# Mutations in a minibinder against FliW

The target was flagellar assembly factor FliW from Desulfoluna.

Target sequence: MIIPTRQFGSVDIEEEKIVSMPKGMPGFPGKEKFILLSHEEIDPILSFQSVDDPDLAFALMDPFLFMPDYAIDLDAAVRDMAWDVEKPEEIFLYSIINASSDRPEEITANLAGPLLVHTGINEAVQLVITDERYSHKHQIFAAEEAQAEG

Starting binder sequence: NEEEFVEEFAEFFKELGLSEEFAKNLALYMYKKYDPDFRDTYAENPEEVKKIFKKDIESIISFLANQ

Folding the sequences together gives this model.
Amino acid sequence: MIIPTRQFGSVDIEEEKIVSMPKGMPGFPGKEKFILLSHEEIDPILSFQSVDDPDLAFALMDPFLFMPDYAIDLDAAVRDMAWDVEKPEEIFLYSIINASSDRPEEITANLAGPLLVHTGINEAVQLVITDERYSHKHQIFAAEEAQAEG
Amino acid sequence: NEEEFVEEFAEFFKELGLSEEFAKNLALYMYKKYDPDFRDTYAENPEEVKKIFKKDIESIISFLANQ
Repeated sequence: MIIPTRQFGSVDIEEEKIVSMPKGMPGFPGKEKFILLSHEEIDPILSFQSVDDPDLAFALMDPFLFMPDYAIDLDAAVRDMAWDVEKPEEIFLYSIINASSDRPEEITANLAGPLLVHTGINEAVQLVITDERYSHKHQIFAAEEAQAEG
Repeated sequence: NEEEFVEEFAEFFKELGLSEEFAKNLALYMYKKYDPDFRDTYAENPEEVKKIFKKDIESIISFLANQ
């Protein structure tokens, strides 16, 4: 099927790859159908694009690229969703990346609200992490001075 | 080899503003992403590969800012 997107124009997607969010996306009531889009020019960023709203998409990145010790209790989330996980490689964890400008220090990852995706059944949920170590505005770019630490 | 690539490109990415952990892991990600033929191109033209990766990072930033 073909869907319109603001970021990429018209995109041909496979209906069987549509990811459902049965608990919804917080702050976006009624937005329950999304598609994961990858494009080489923004790799390793993925776009989590609403199927129903061309202007609604979330930029995702694997948090282990910038915080390899990121750790959350996935078992609780799997139980809350009543997911049957046959293989661990069916579960993917993404941070949502936000930017308030094109300045690198204003680009942040939401570590308190990661997206958990089950690729075996194409369902996702946004988690709420209450661990004080995990900011919802974690900087993933250093200020221009930080790279000079030697 | 992998270690030399990661060390050189992690330093390059840090100069572009990435945190140390992100720079190292992104360099490793890029090394594993490309097939052996591309790695031969890197060996012959490392500065051209750096220009490509800088443009990739700029594209990521522009995409994020316009989401």

All structures and effects on binding described here came from computational prediction, not from laboratory measurement.

## L18M/L64H/A65N

With L18M/L64H/A65N in place, predicted binding fell sharply, and the binder could not be placed reliably. Originally, binder L18 lay against target F141, L64 against target I45, I97 and I107, and A65 against target D102. A polar histidine probably suited the isoleucine cluster poorly, although its effect was not isolated.

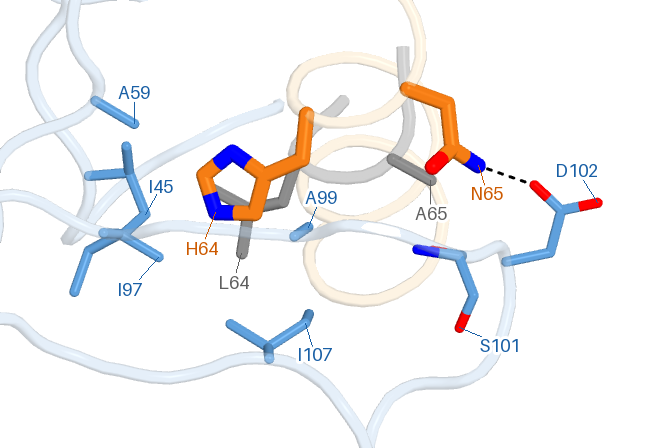
L64H and A65N near target I45, I97, D102 and I107, with old side chains gray, new ones orange and target residues blue. These views use one predicted model apiece and draw its polar contacts as dashes; the text follows the consensus of the predictions, so the two can differ.

## K14H

The modelled interface after K14H was plausibly as stable as before. In the binder's first helix, K14 had no consistent partner, whereas histidine rested against target E145. The added contact brought no evident benefit, and the starting design remained the running best.

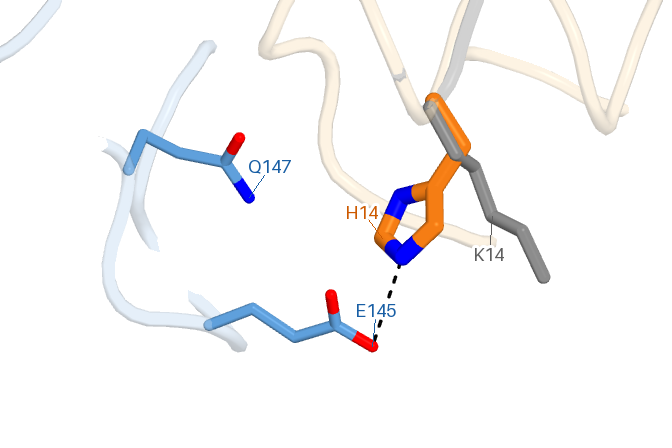
K14H beside target E145 and Q147.

## Q67N

Once the binder acquired Q67N, the complex was predicted to be less stable. The terminal glutamine had hydrogen-bonded to the backbone of target A59 and I97, and through its own backbone to target R6. Asparagine only grazed this site, which suggested that an amide one carbon shorter could not reach the same partners.

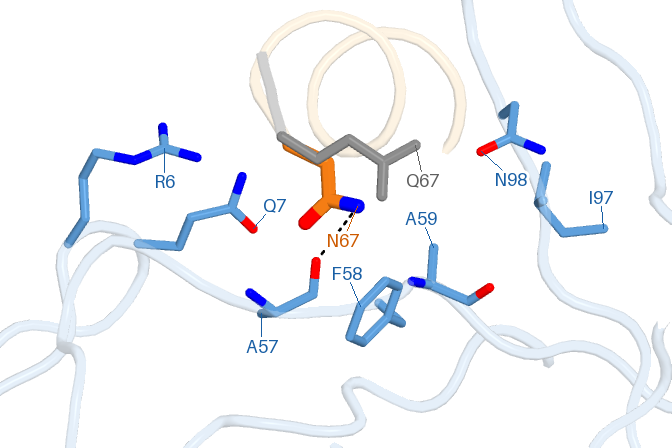
Q67N with target R6, Q7, A59 and I97.

## Y29L/I61L/N66E

When Y29L/I61L/N66E was examined, predicted binding was greatly diminished, and no dependable bound arrangement emerged. Leucine could not reproduce the hydrogen bond from binder Y29 to target D43. The other mutations altered binder I61, which had met target D102, I107 and F141, and N66, whose backbone had bonded to target R6 and Q7. Any of them could have contributed.

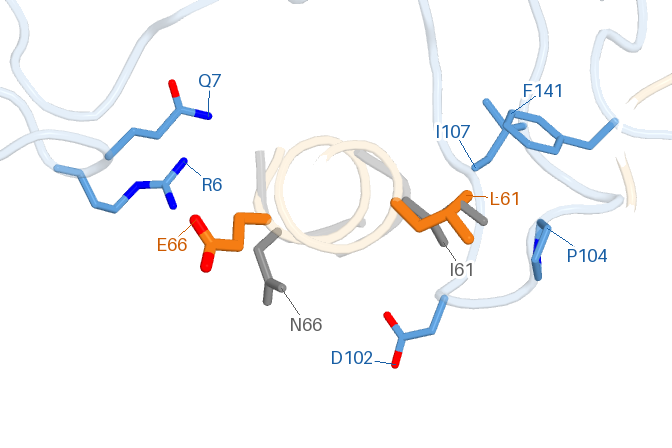
I61L and N66E with target R6, Q7, D102, I107 and F141.

## L18F/D56E/I61L

When L18F/D56E/I61L was applied, computed binding went down. Binder F18 kept the contact with target F141, and E56 remained marginal to target E41. Binder L61, however, lost target F141 and only brushed D102 and I107, while binder L64 lost target I45 and Q67 its bond to target R6. Leucine's different branching may have unsettled the end of helix 4.

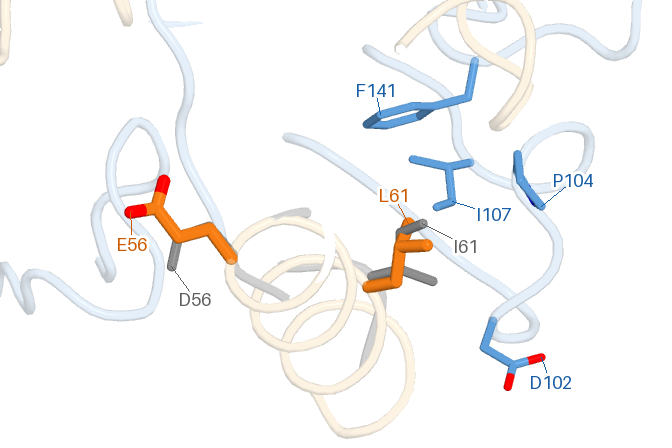
I61L and D56E, shown with target D102, P104, I107 and F141.

## S19K

With S19K in place, predicted binding rose, and this design became the running best. Serine in this binder loop had only skimmed target I140 to A142. Lysine lay along target Q139, I140, F141 and A142 and formed a backbone-to-backbone hydrogen bond with I140. No salt bridge appeared, so the gain probably reflected closer packing and backbone pairing.

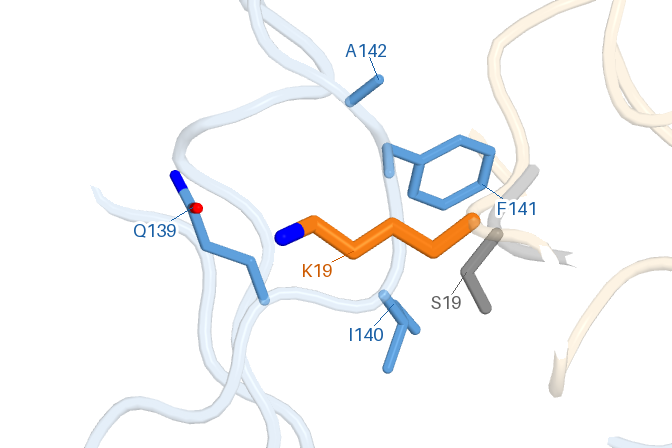
S19K alongside target Q139, I140, F141 and A142.

## V49T/I60F/Q67N

The modelled interface after V49T/I60F/Q67N was plausibly far less stable, with the binder's position left uncertain. Binder V49 had no regular target contact, but I60 had rested on target I42, where phenylalanine may have been too bulky. Q67N, already unfavorable alone, again shortened the residue that bonded to the backbone of target I97.

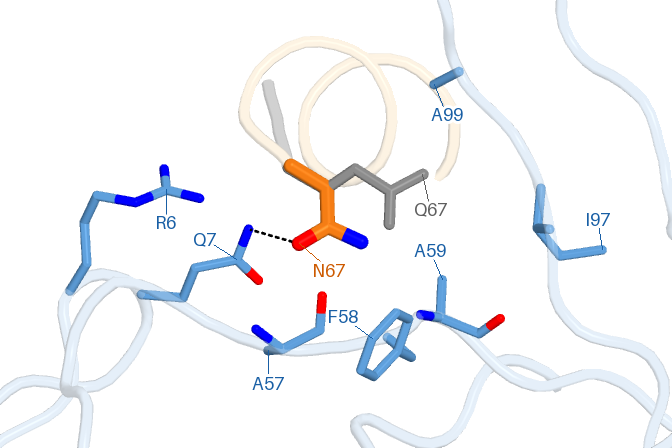
Q67N near target R6, A59, I97 and A99.

## M30H/D56Y/Q67N

Once the binder acquired M30H/D56Y/Q67N, the complex was predicted to be about as stable as before, and the mutations were not kept. Binder H30 lay at the fringe of target D43. Unlike the aspartate it replaced, Y56 packed against target E41, I42 and D43 and hydrogen-bonded to the D43 backbone. Binder N67 traded bonds to target R6 and I97 for a bond to Q7 and contact with A59. The tyrosine may have offset the cost of Q67N.

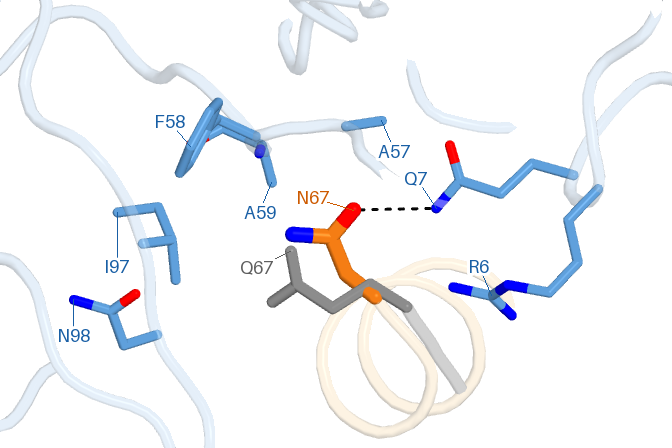
Q67N among target R6, Q7, A59 and I97.

## E21D/I61S/Q67R

E21D/I61S/Q67R was examined next and greatly diminished predicted binding, leaving no trustworthy model of the complex. Binder E21 had touched target P68. Serine removed much of the nonpolar surface that binder I61 had offered target P104 and F141, and arginine may have fitted poorly where Q67 had bonded to target R6 and I97. These effects could not be separated.

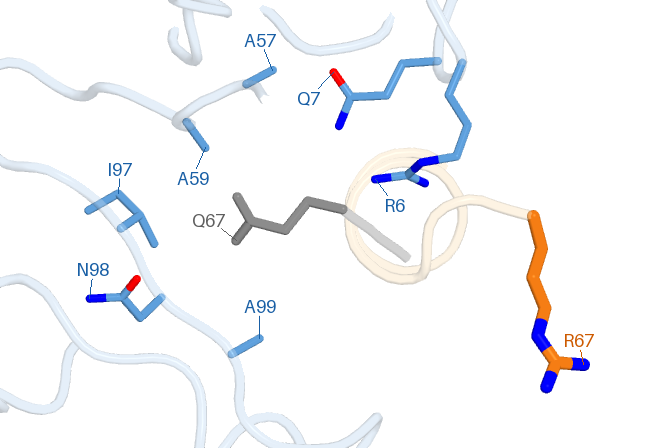
Q67R laid onto the earlier design's pose, with target R6, Q7, A59 and I97.

## F22L/F63P/A65R

When F22L/F63P/A65R was applied, computed binding went down steeply, and no clear binding mode remained. Binder F22 had contacted target M61, L65, F66, I140 and F141, while F63 had covered target Q7, F8, I42 and I45. Losing both rings probably cost substantial packing, and proline may have distorted helix 4. The effect of arginine near target D102 was unresolved.

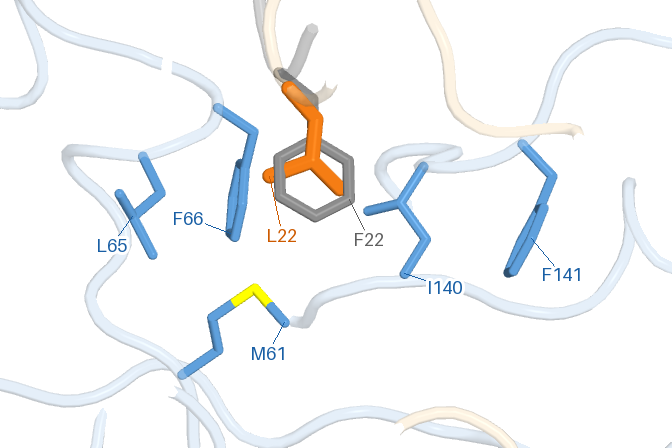
F22L with target M61, L65, F66, I140 and F141.

## E21I

With E21I in place, predicted binding fell. Isoleucine kept the contact with target P68 and added target F66, and binder K19 gained a bond to the backbone of target Q139. Binder F22, however, parted from target F141. That loss may have outweighed the additions, although the contacts gave no clear explanation.

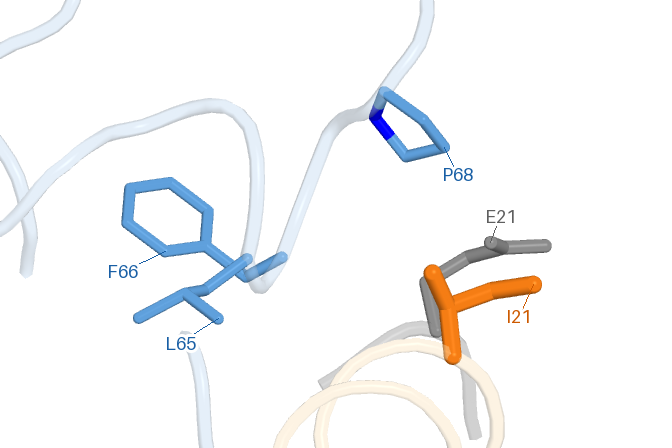
E21I beside target L65, F66 and P68.

## G17Q/Y29M/L64M

The modelled interface after G17Q/Y29M/L64M was plausibly much less stable, and its geometry was poorly defined. Binder G17 had paired with the backbone of target A142, perhaps in a conformation easiest for glycine. The methionines removed the hydroxyl of binder Y29, a hydrogen-bonding partner of target D43, and reshaped the side chain facing target I45, I97 and I107. No single cause was isolated.

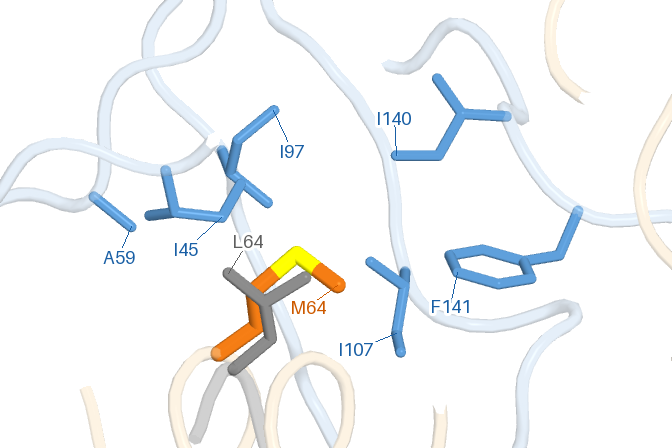
L64M with target I45, I97, I107 and F141.

## K19R

Once the binder acquired K19R, the complex was predicted to be less stable. Arginine preserved the charge and the backbone pairing with target I140, but exchanged packing against target Q139 for a hydrogen bond to its backbone. Binder F22 also lost target F141, as it had with E21I. Side-chain shape therefore appeared to matter beyond charge alone.

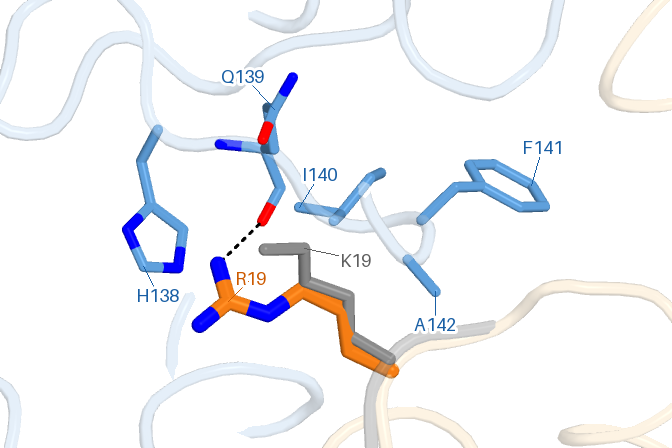
K19R alongside target Q139, I140, F141 and A142.

## L64Y

When L64Y was examined, predicted binding was severely diminished, and the binder had no credible placement. Leucine had nestled among target I45, I97 and I107. The cluster probably could not accommodate a larger ring with a polar tip, a reading consistent with the earlier design containing L64H.

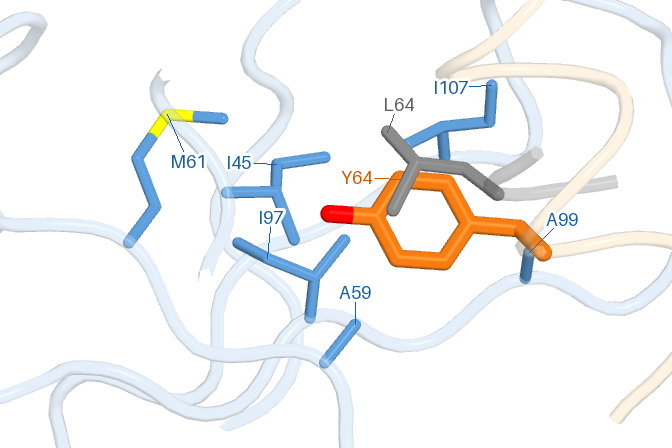
L64Y among target I45, M61, I97 and I107.

## Y34A/D56Y/S59K

When Y34A/D56Y/S59K was applied, computed binding went up, and all three mutations joined S19K in the running best. Binder position 34 had no lasting target contact before or after. In helix 4, D56 and S59 had scarcely reached the target. Y56 now lay against target D43 and bonded to its backbone, while K59 formed a salt bridge with target E41. Removing a negative charge and adding a positive one plausibly suited this acidic loop.

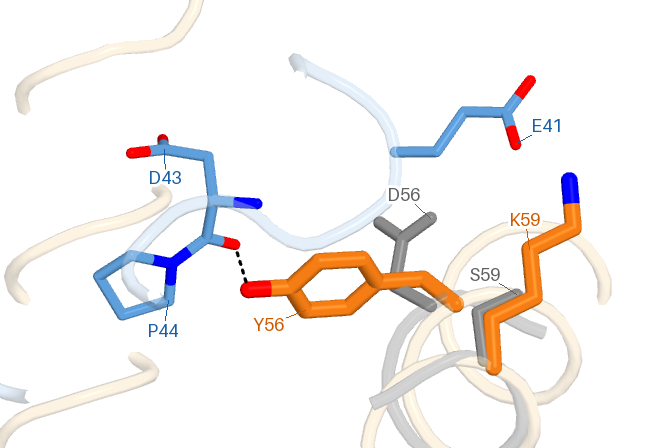
D56Y and S59K with target E41, D43 and P44.

## E21D/M30H/A65L

With E21D/M30H/A65L in place, predicted binding rose, and the design became the running best. Binder L65 packed against target D102, P104 and I107, a surface that alanine had hardly reached. Binder D21 kept target P68 but lost F66, and H30 only approached target D43.

Elsewhere, binder N25 gained a bond to the backbone of target F64, Y56 reached target E41 and I61 reached target P104, while F22 lost its packing against target L65. The new leucine's nonpolar surface was a likely contributor, but it was not tested alone.

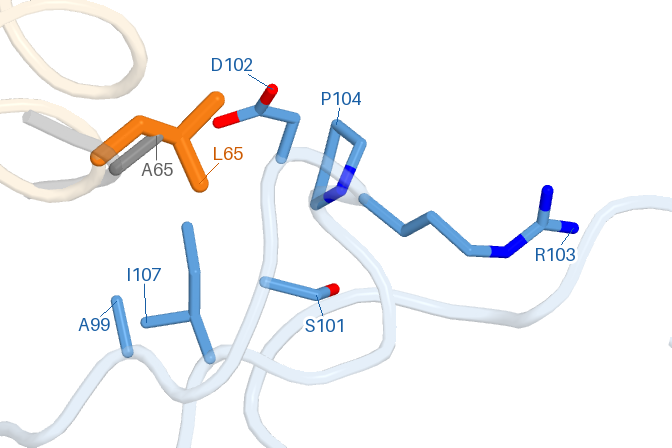
A65L beside target D102, P104 and I107.

## L18K/K59N/N66E

The modelled interface after L18K/K59N/N66E was plausibly far less stable. Binder K18 made only glancing contact with target F141, and neighboring K19 lost its hold on target Q139 and I140. Binder N59 gave up the salt bridge to target E41, and E66 the backbone bond to target R6. Contacts gained by binder F22 with target L65 and by H30 with target D43 apparently did not compensate.

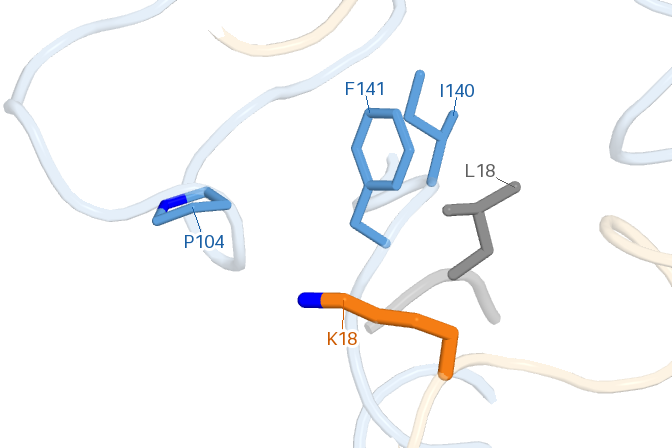
L18K near target P104, I140 and F141.

## E15R/F22R/Q67Y

Once the binder acquired E15R/F22R/Q67Y, the complex was predicted to be much less stable and could not be modelled with confidence. Binder E15 had no persistent target partner. F22R put a charge where the ring had met target M61, F66, I140 and F141, and Q67Y removed the amide that had bonded to the backbone of target A59 and I97. Either could plausibly have been costly.

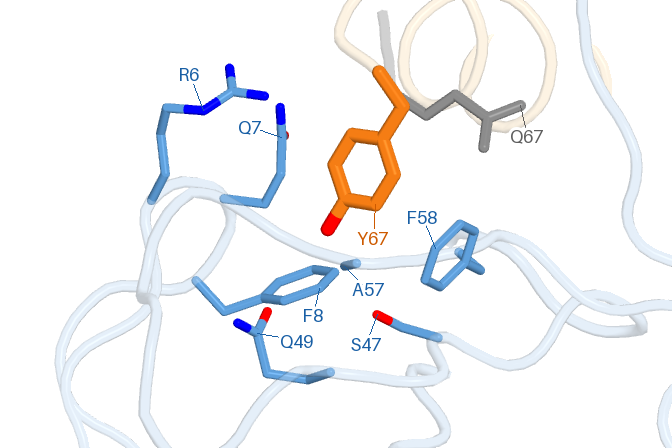
Q67Y with target R6, Q7, F8, A57 and F58.

## S19K/E21D/M30H/Y34A/D56Y/S59K/A65L

The best design overall carried these seven mutations. It was predicted to bind far better than the starting design, with a confidently modelled interface.

Final binder sequence: NEEEFVEEFAEFFKELGLKEDFAKNLALYHYKKADPDFRDTYAENPEEVKKIFKKYIEKIISFLLNQ

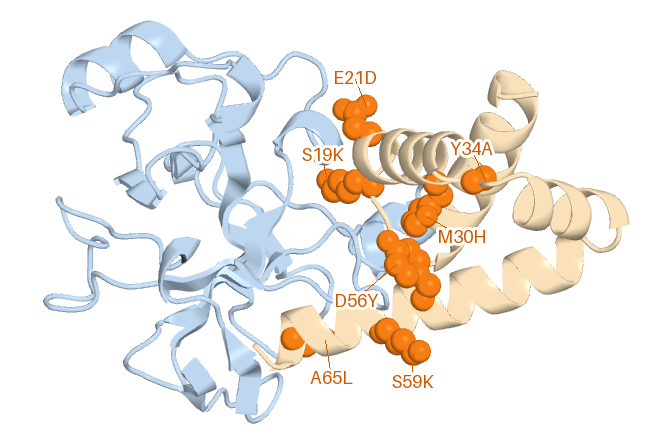
The final complex, with the target pale blue, the binder pale orange and side chains that differ from the start as orange spheres.

The predictions favored a hydrophobic core built on binder helix 4: leucine at 64 for target I45, I97 and I107, flanked by I60, I61, F63 and probably leucine at 65. Binder L18 and F22 extended this surface to target F141, with F22 also covering target M61, F66 and I140. Around the core, they favored lysine at binder position 19 along target Q139 to A142, and glutamine at 67 to reach the target backbone. The target's acidic E41 to D43 loop was best matched by binder tyrosines at 29 and 56 and lysines at 33 and 59, although that evidence came from contacts and combined mutations.

Single mutations argued against tyrosine at binder position 64, asparagine at 67, arginine at 19 and isoleucine at 21. Less directly, the predictions disfavored charged or polar residues at 18, 22 and 61, proline in helix 4, and replacement of G17 or Y29.